# A nanobody interface on a Triparma kinesin light chain

The target is a kinesin light chain from Triparma, and the sequence used here may represent just one domain of the protein.

Target sequence: MGYNELRSCKGKRGRVRNRLHVREAFGEENVVTLNTLNQLGCRLQENGELEESRKVKERCLAGQERVLGEDHKDTLATVMNLGAVYHELEDYEKALEYYERALKGYEKTLGRTHPSTLDTVMNIATVYMDGLKDFGKAE

The binder is a nanobody (VHH) of 116 residues, numbered sequentially along its chain rather than by an antibody scheme.

Starting design: EVQLVESGGGLVQAGGSLRLFCAASGFTVSSYSIAWLRQAPGKRREWVALILINGSTYYADSVKDRFTISRDNAKNTVSLQMNSLKPEDTAIYFCARWLDSKSLLWGQGTQVTVSS

Predicted complex (target, then binder):
Amino acid sequence: MGYNELRSCKGKRGRVRNRLHVREAFGEENVVTLNTLNQLGCRLQENGELEESRKVKERCLAGQERVLGEDHKDTLATVMNLGAVYHELEDYEKALEYYERALKGYEKTLGRTHPSTLDTVMNIATVYMDGLKDFGKAE
Amino acid sequence: EVQLVESGGGLVQAGGSLRLFCAASGFTVSSYSIAWLRQAPGKRREWVALILINGSTYYADSVKDRFTISRDNAKNTVSLQMNSLKPEDTAIYFCARWLDSKSLLWGQGTQVTVSS
């Protein structure tokens, strides 16, 4: 289960993680703990426990920023995933805040045309499209 | 009290150009990301262009290299220059900004009609 599983919450795994309540912010300083927090956050999201997923992913992000740095690929993936959790919570302002941070990091590290950069742009666009309540009247 | 007002739409022949404007009041356009969206009759709404707080711009594939989004901080506006217009660009165009976590701010839109 190498660091590749820290990248995103892609697909379901069909496995429910043991009840690991978000650890109080202790022990977040190493890669093993960060991998565990990331996997837990993804499983909580898959199970629809969006507020707990958000809390776990925010703790994971804080640790990744200290250990890996703000522009590290795993840090940016967590930023992107937080945007997605806020998007599912219908907190579109916060979703955009995280997506725009991820976009800035991907532009800097990977360039404007990289798939990760373009996926982030599409997520931002989707937030705007999801927010237009009266747009359906023109159908 | 915050508002966005779109203008600049009209009837244009295919191959022509139009410039749309999005005028903001009650807030500063450079403090927010601003999007242009459009909806044609009988079609899903789609995004067109995005300008981020840092000034980076992005476009939907269907308008890339034909449309340019820009921001004029002195006039507190965002504009959309639309060149090489096609009939499939016919739509109501809206500019939008998030107002809060669940509310989107947009205007009534401006109609663009491109005839062959």
């Amino acid at each position: 289960m190498g660091y590749n599983e820290l990248r995103s919450c892609k697909g379901k795994r069909g496995r429910v993680r043991n009840r690991l309540h978000v650890r109080e912010a202790f022990g977040e300083e190493n890669v093993v703990t960060l991998n565990t927090l990331n996997q837990l956050g993804c499983r909580l999201q898959e199970n629809g426990e969006l507020e707990e997923s958000r809390k776990v992913k925010e703790r994971c992000l804080a640790g990744q920023e200290r250990v890996l740095g703000e522009d590290h690929k795993d840090t940016l993936a967590t930023v992107m995933n937080l945007g997605a959790v806020y998007h599912e919570l219908e907190d579109y302002e916060k979703a955009l805040e995280y997506y725009e941070r991820a976009l800035k990091g991907y532009e800097k590290t990977l360039g404007r045309t990289h798939p990760s950069t373009l996926d982030t742009v599409m997520n931002i666009a989707t937030v705007y499209m999801d927010g237009l309540k009266d747009f359906g009247k023109a159908e | 009290e915050v508002q966005l007002v779109e203008s600049g739409g009209g009837l244009v022949q295919a191959g022509g150009s139009l410039r749309l404007f999005c005028a903001a009041s009650g807030f500063t356009v450079s403090s927010y990301s601003i999007a242009w969206l459009r909806q044609a009759p009988g079609k899903r709404r789609e995004w067109v262009a995005l300008i981020l707080i840092n000034g980076s711009t992005y476009y939907a594939d269907s308008v890339k290299d034909r449309f340019t989004i820009s921001r004029d901080n002195a006039k507190n506006t965002v504009s959309l220059q639309m060149n090489s217009l096609k009939p499939e660009d016919t739509a109501i165009y809206f500019c939008a900004r998030w107002l809060d976590s669940k509310s989107l701010l947009w205007g009534q839109g401006t109609q663009v009609t491109v005839s062959s």

The site is a largely helical surface between target residues 90 and 135. One stretch presents acidic side chains, including Glu93, Glu97, Glu100 and Glu107, interspersed with Leu96, Leu103 and Lys104. Beside it lies a more hydrophobic stretch running from Val121 through Ile124 and Tyr128 to Leu132. The starting nanobody meets this surface with all three CDR loops and part of its framework.

All structures and binding outcomes described here come from computation, and none from experiment. Each variant is built on the best design so far and compared with it.

## The hydrophobic patch and its borders

The first variant, Leu50Pro+Leu104Arg, ranks lower than the starting design. Originally, Leu50 in CDR2 rests against the target's Ile124, and Leu104 in CDR3 against its Tyr128, Gly131 and Leu132. The variant yields no reliable pose. Proline may distort the backbone, and arginine may bring charge into a nonpolar contact, but their effects cannot be separated. Both leucines stay.

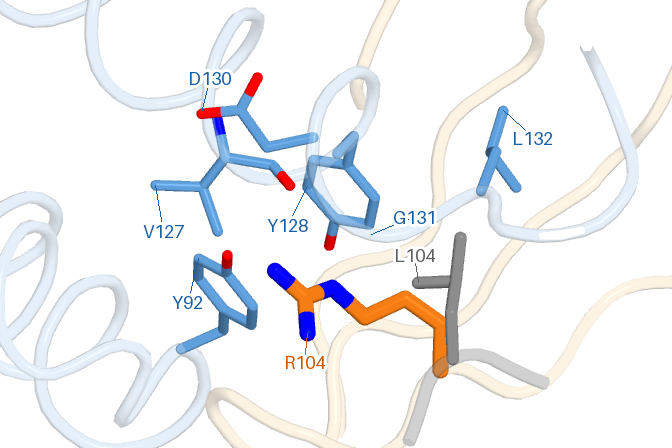
Leu104Arg is laid onto the earlier design's pose near target Tyr128, Gly131 and Leu132, with the old side chain gray, the new one orange and target residues blue. Here and below, any dashes link polar atoms that lie close in one sampled model; some don't hold up in repeat predictions, and the text doesn't count them.

Ala35Leu, in CDR1, leaves the predicted affinity about the same. Either side chain touches the target's Tyr128, but with leucine the binder's Leu37 loses that ring and its Ser101 no longer lies against target Asp91. The added bulk seems to rearrange the packing without improving it, so alanine is kept.

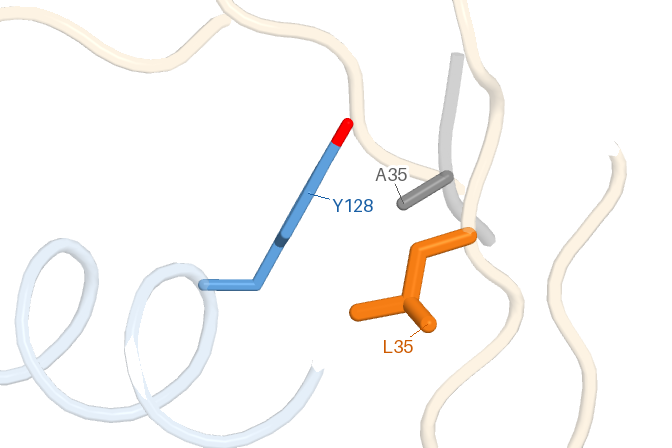
Ala35Leu is shown beside the target's Tyr128.

Leu52Tyr is expected to reduce affinity. The CDR2 leucine lies against the target's Glu100 and Leu103, whereas the tyrosine variant cannot be placed with confidence. A longer, rigid ring may be hard to fit against this helix, although no dependable structure supports that inference. Leu52 remains.

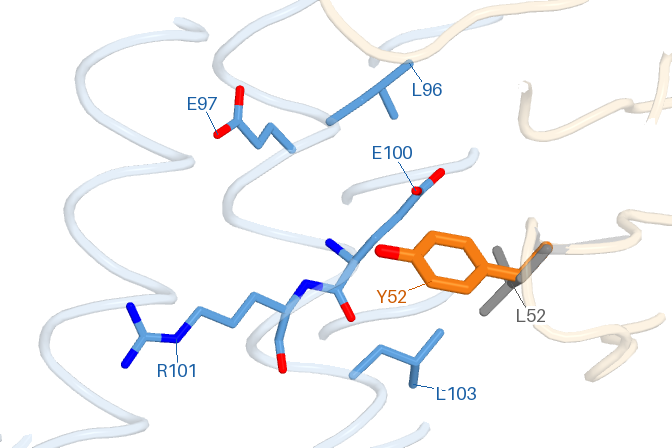
Leu52Tyr is laid onto the earlier design's pose near target Leu96, Glu100 and Leu103.

## Polar contacts along the acidic face

With Ser101Tyr in CDR3, the design ranks lower. The serine sits against the target's Asp91 and forms a main-chain hydrogen bond with the backbone of its Tyr92. No trustworthy pose emerges for the variant. Such a close approach of two backbones plausibly leaves little room for an aromatic ring, and serine is retained.

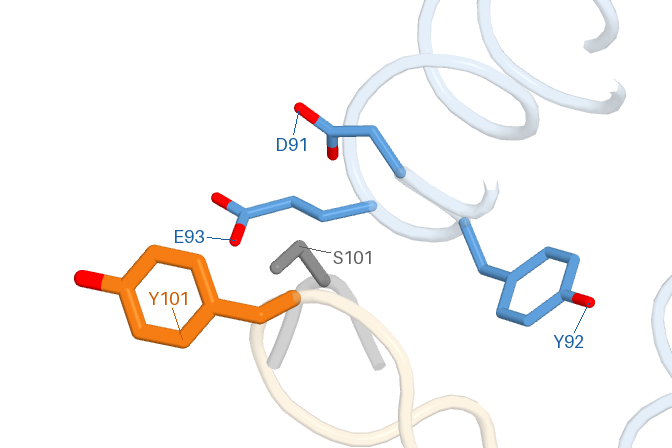
Ser101Tyr is shown with target Asp91, Tyr92 and Glu93.

Ile53Thr is expected to enhance affinity. The CDR2 isoleucine has no consistent contact with the target, while threonine forms a hydrogen bond to the target's Lys104. Threonine keeps the branched shape but adds a hydroxyl, which probably suits this charged surface better than pure hydrocarbon does. The variant becomes the best design so far.

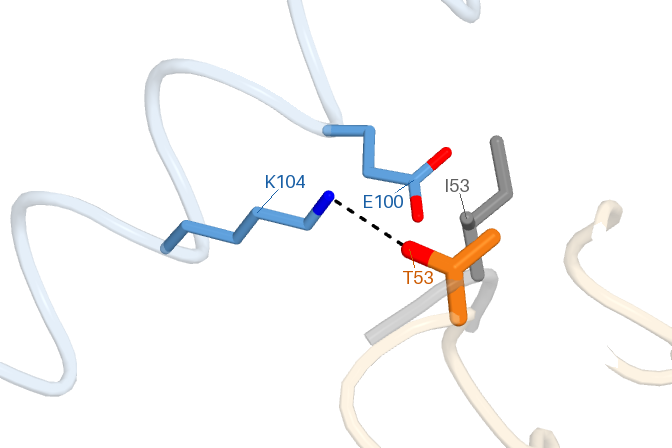
Ile53Thr is shown with target Glu100 and Lys104.

Ser101Glu ranks far lower. In the best design so far, the backbone of Ser101 hydrogen-bonds to the target's Tyr92 and Glu93; with glutamate, the modelled complex becomes unreliable. The replacement would put a longer, negatively charged side chain close to target Asp91 and Glu93, making repulsion a likely cause. It is discarded.

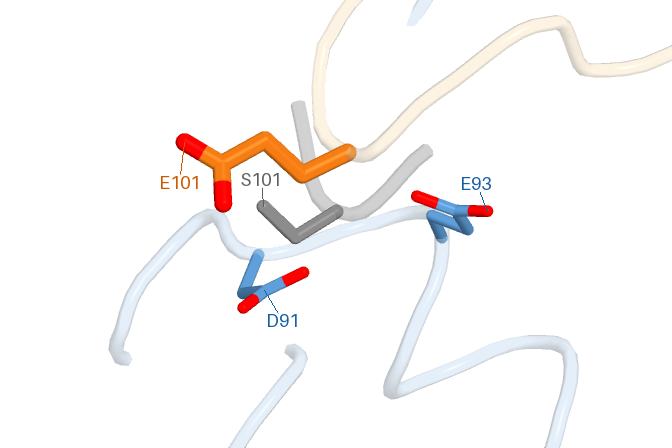
Ser101Glu is shown with target Asp91 and Glu93.

A large gain in affinity is predicted for Ser33Met in CDR1. Serine hydrogen-bonds to the target's Glu100. Methionine gives up that bond, lies against Glu100 and reaches the target's Ile124, while keeping the backbone hydrogen bond to its Tyr128. The binder's Thr53 also settles against Glu100. The flexible, nonpolar chain appears to fill space between the acidic and hydrophobic stretches that serine leaves open. Met33 is carried forward.

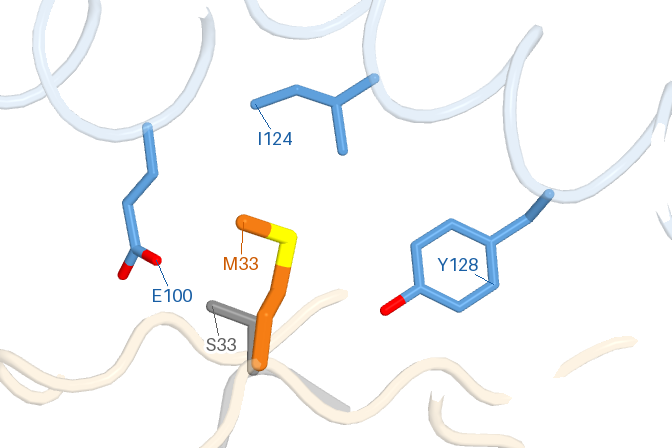
Ser33Met is shown with target Glu100, Ile124 and Tyr128.

## CDR3 at the edge of the site

Ser101Asn makes no clear difference to the ranking. Like serine in the current design, asparagine touches and hydrogen-bonds to the target's Asp91. It also bonds to the backbone of target Glu93, although the main-chain link to Tyr92 is absent. Taken with the tyrosine and glutamate variants, this suggests that the position accepts compact, neutral, polar side chains. Serine stays.

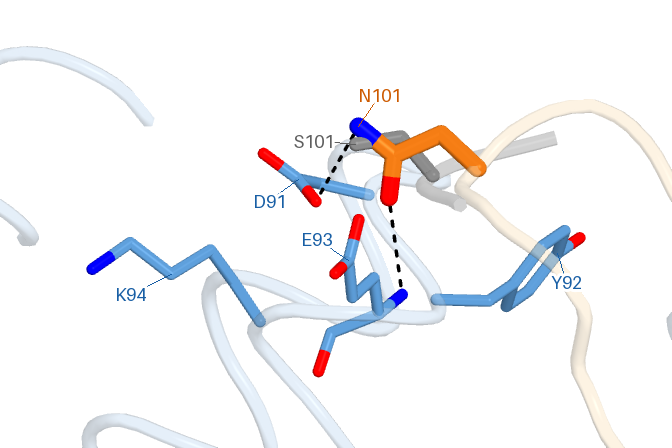
Ser101Asn is shown with target Asp91, Tyr92 and Glu93.

For Ser103Gly, the expected affinity is essentially unchanged. The serine has no regular partner on the target, and glycine only grazes the target's Phe135. The binder's Ser101 loses its contacts with target Asp91 and Tyr92, apparently at little cost. The replacement is not adopted.

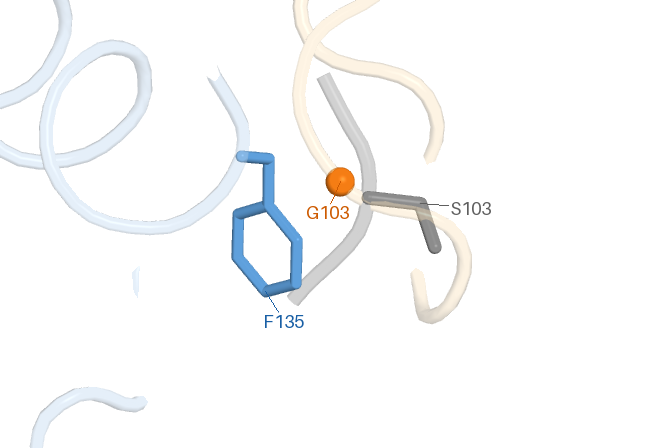
Ser103Gly is shown near the target's Phe135.

The paired variant Trp98Tyr+Leu99Ser ranks higher. Trp98 spreads across the target's Tyr92, Leu96, Val127, Tyr128 and Gly131, of which tyrosine keeps only Leu96. At binder position 99, leucine and serine alike just brush target Glu93. Elsewhere, the binder's Met33 gains contact with Leu96, and its Ser101 loses hydrogen bonds to Asp91 and Glu93. These contacts do not readily explain the improvement, and neither replacement can be credited alone. Both enter the best design so far.

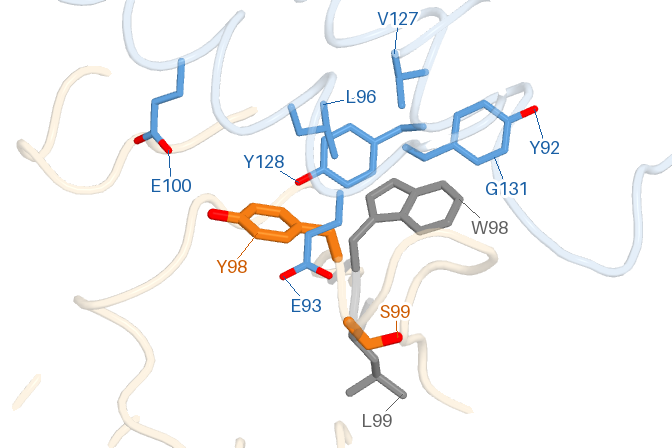
Trp98Tyr+Leu99Ser is shown with target residues including Tyr92, Glu93, Leu96 and Tyr128.

On this new background, Ser103Gly ranks about level with the best design so far. Neither serine nor glycine holds a lasting contact with the target. The same result in two settings suggests that this side chain contributes little, and serine is again kept.

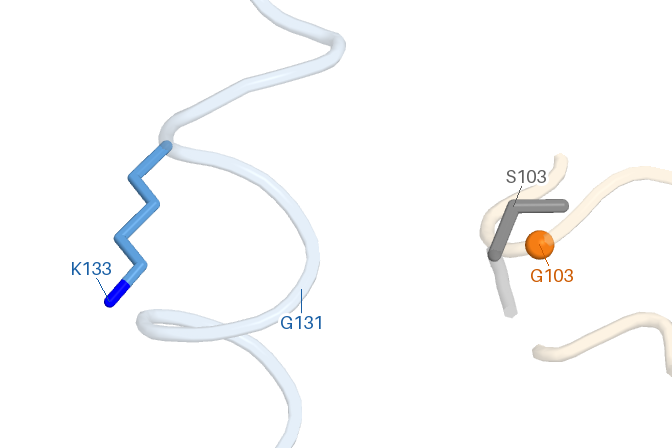
Ser103Gly is shown near target Gly131 and Lys133.

## CDR1 and CDR2 against the helices

Met33Thr is expected to reduce affinity. Methionine now lies against the target's Leu96, Glu100 and Ile124. Threonine trades that packing for a hydrogen bond to Glu100, while the backbone bond to target Tyr128 persists. The binder's Trp47 picks up target Met122, but this evidently does not compensate. Threonine is probably too short to reach the nonpolar partners, so Met33 remains.

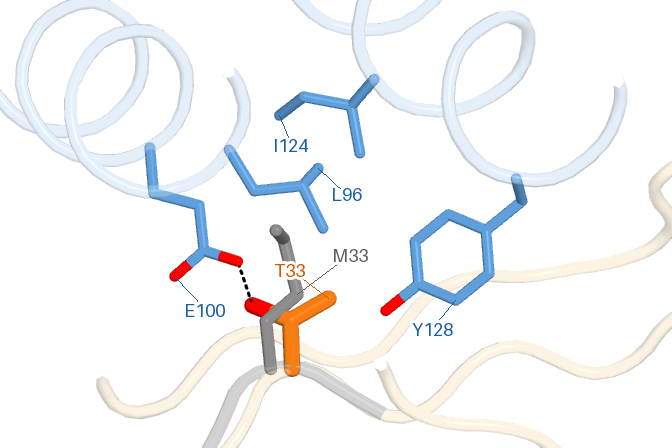
Met33Thr is shown with target Leu96, Glu100, Ile124 and Tyr128.

The Tyr58Asn variant ranks lower. This CDR2 tyrosine covers the target's Leu103, Glu107, Arg112, Thr117 and Val121 and hydrogen-bonds to Glu107. Asparagine preserves the hydrogen bond but rests only against Val121. Nearby, the binder's Ser56 gains a bond to Arg112, and its Asn54 loses one to Glu107. The broad surface of the ring seems to matter beyond its hydrogen bond, and tyrosine is retained.

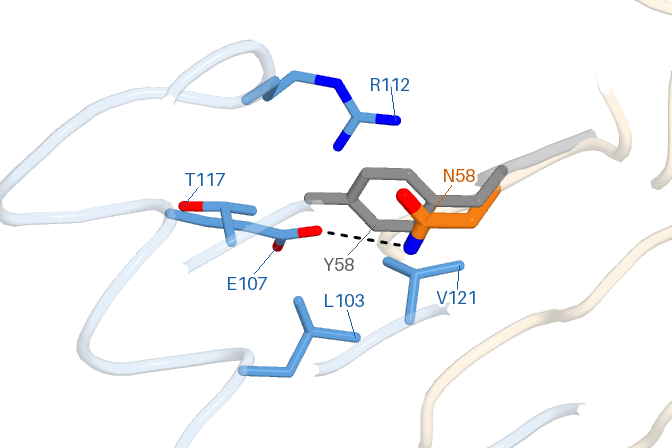
Tyr58Asn is shown with target Leu103, Glu107, Arg112, Thr117 and Val121.

Ser56Gln, in the same loop, lowers the predicted affinity. Serine hydrogen-bonds to the target's Glu107, whereas glutamine merely leans on it. The binder's Asn54 also loses its bond to Glu107, and Tyr58 its packing there. Binder Leu52 gains target Lys104, while Met33 loses target Leu96. The longer side chain appears to unsettle the group of residues around Glu107, so serine stays.

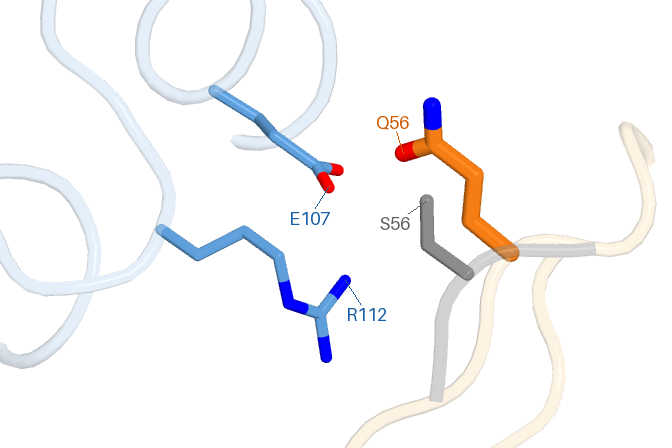
Ser56Gln is shown with target Glu107 and Arg112.

Met33Ser, which restores the starting residue, ranks far lower. Serine recovers its hydrogen bond to the target's Glu100 and keeps the backbone bond to Tyr128, but the packing against Leu96, Glu100 and Ile124 disappears. The binder's Thr53 also loses its hydrogen bonds to Glu100. Both short hydroxyl residues thus fall behind methionine, which suggests that filling this space is worth more than a direct bond to the glutamate. Met33 is kept.

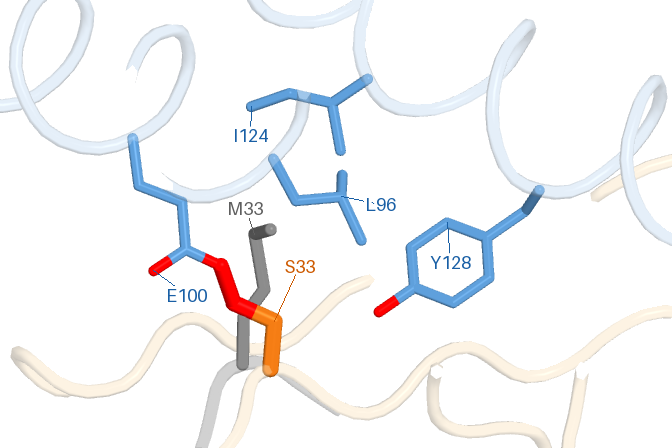
Met33Ser is shown with target Leu96, Glu100, Ile124 and Tyr128.

## CDR3 between the acidic and hydrophobic stretches

Tyr98Lys is expected to enhance affinity. Tyrosine touches only the target's Leu96. Lysine keeps that contact, extends along target Glu93 and forms a salt bridge with Glu97. In addition, the binder's Lys102 makes a backbone hydrogen bond with target Tyr92, its Leu104 meets the same tyrosine, and its Leu37 reaches target Met129. Lysine probably suits the spot because its hydrocarbon stem can lie on a leucine while its charged tip meets a glutamate. This becomes the best design so far.

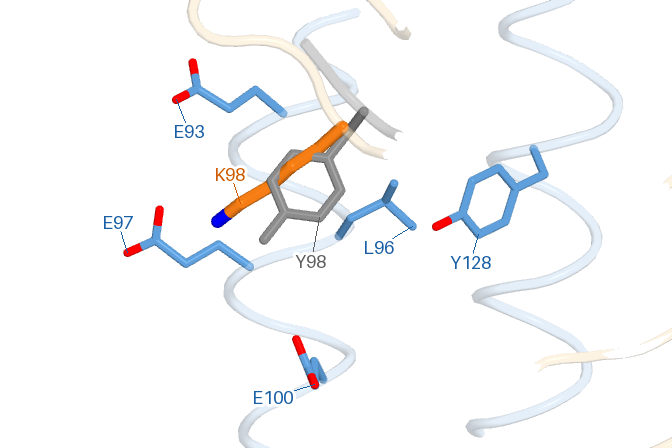
Tyr98Lys is shown with target residues including Glu93, Leu96 and Glu97.

With Leu104Asp, the design ranks lower. Leucine nestles among the target's Tyr92, Tyr128, Gly131 and Leu132, and aspartate keeps only Leu132. The binder's Lys102 also loses its contact with target Asp91 and its backbone bond to Tyr92. A short, charged side chain is probably a poor match for these nonpolar surroundings. That would also fit the earlier variant containing Leu104Arg, although Leu50Pro confounds that comparison. Leucine is retained.

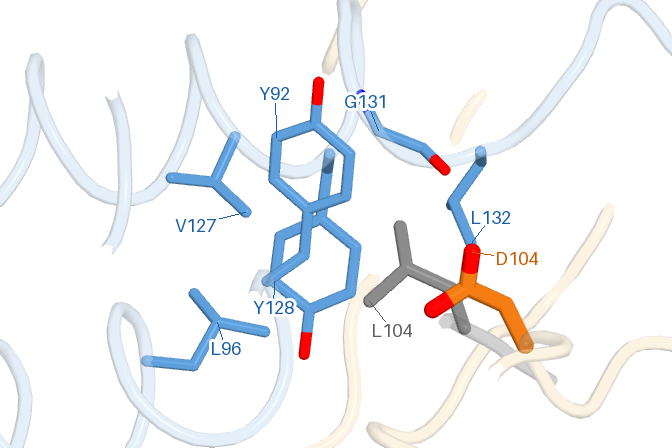
Leu104Asp is shown with target residues including Tyr92, Tyr128, Gly131 and Leu132.

## The interface as a whole

The best design overall carries Ser33Met+Ile53Thr+Trp98Lys+Leu99Ser. It ranks far higher than the starting design, and its interface is predicted with confidence.

Final design: EVQLVESGGGLVQAGGSLRLFCAASGFTVSSYMIAWLRQAPGKRREWVALILTNGSTYYADSVKDRFTISRDNAKNTVSLQMNSLKPEDTAIYFCARKSDSKSLLWGQGTQVTVSS

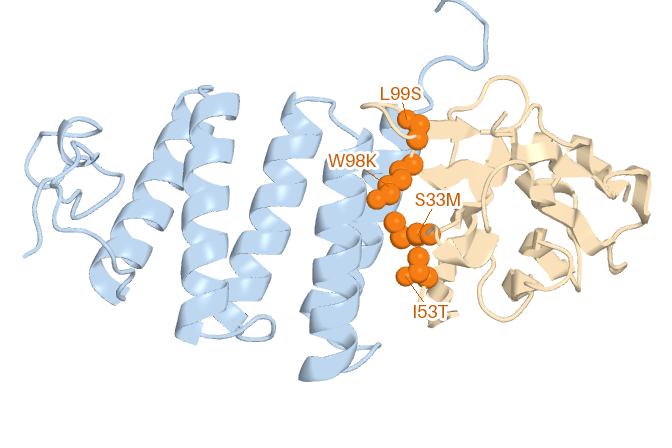
The whole final complex is shown with the target pale blue, the binder pale orange and the side chains that differ from the start as orange spheres.

The predictions favor a binder that covers the target's hydrophobic stretch with nonpolar side chains. The clearest preference is for methionine at binder position 33, where it reaches target Leu96, Ile124 and Tyr128. Leucine is favored at binder position 104, and tyrosine at 58, where the ring spans target Leu103 and Val121. The binder's Leu37, Trp47, Leu50 and Trp106 complete this cover in the model, although none is varied alone.

Along the charged face, the predictions favor polar side chains of suitable length. Binder Thr53 bonds to target Glu100 and Lys104, Ser56 to target Glu107, and Lys98 pairs with target Glu97. Binder position 101 accepts serine or asparagine, while glycine at 103 and leucine at 35 bring no predicted gain. The binder's Asp100 remains close to the like-charged target Glu93, a possible liability that is untested.

On the binder, the predictions argue against short polar residues at 33 or 58, tyrosine at 52 or 101, and glutamine at 56. They also disfavor negative charge at 104, amid the nonpolar patch, and especially at 101, beside the target's Asp91 and Glu93.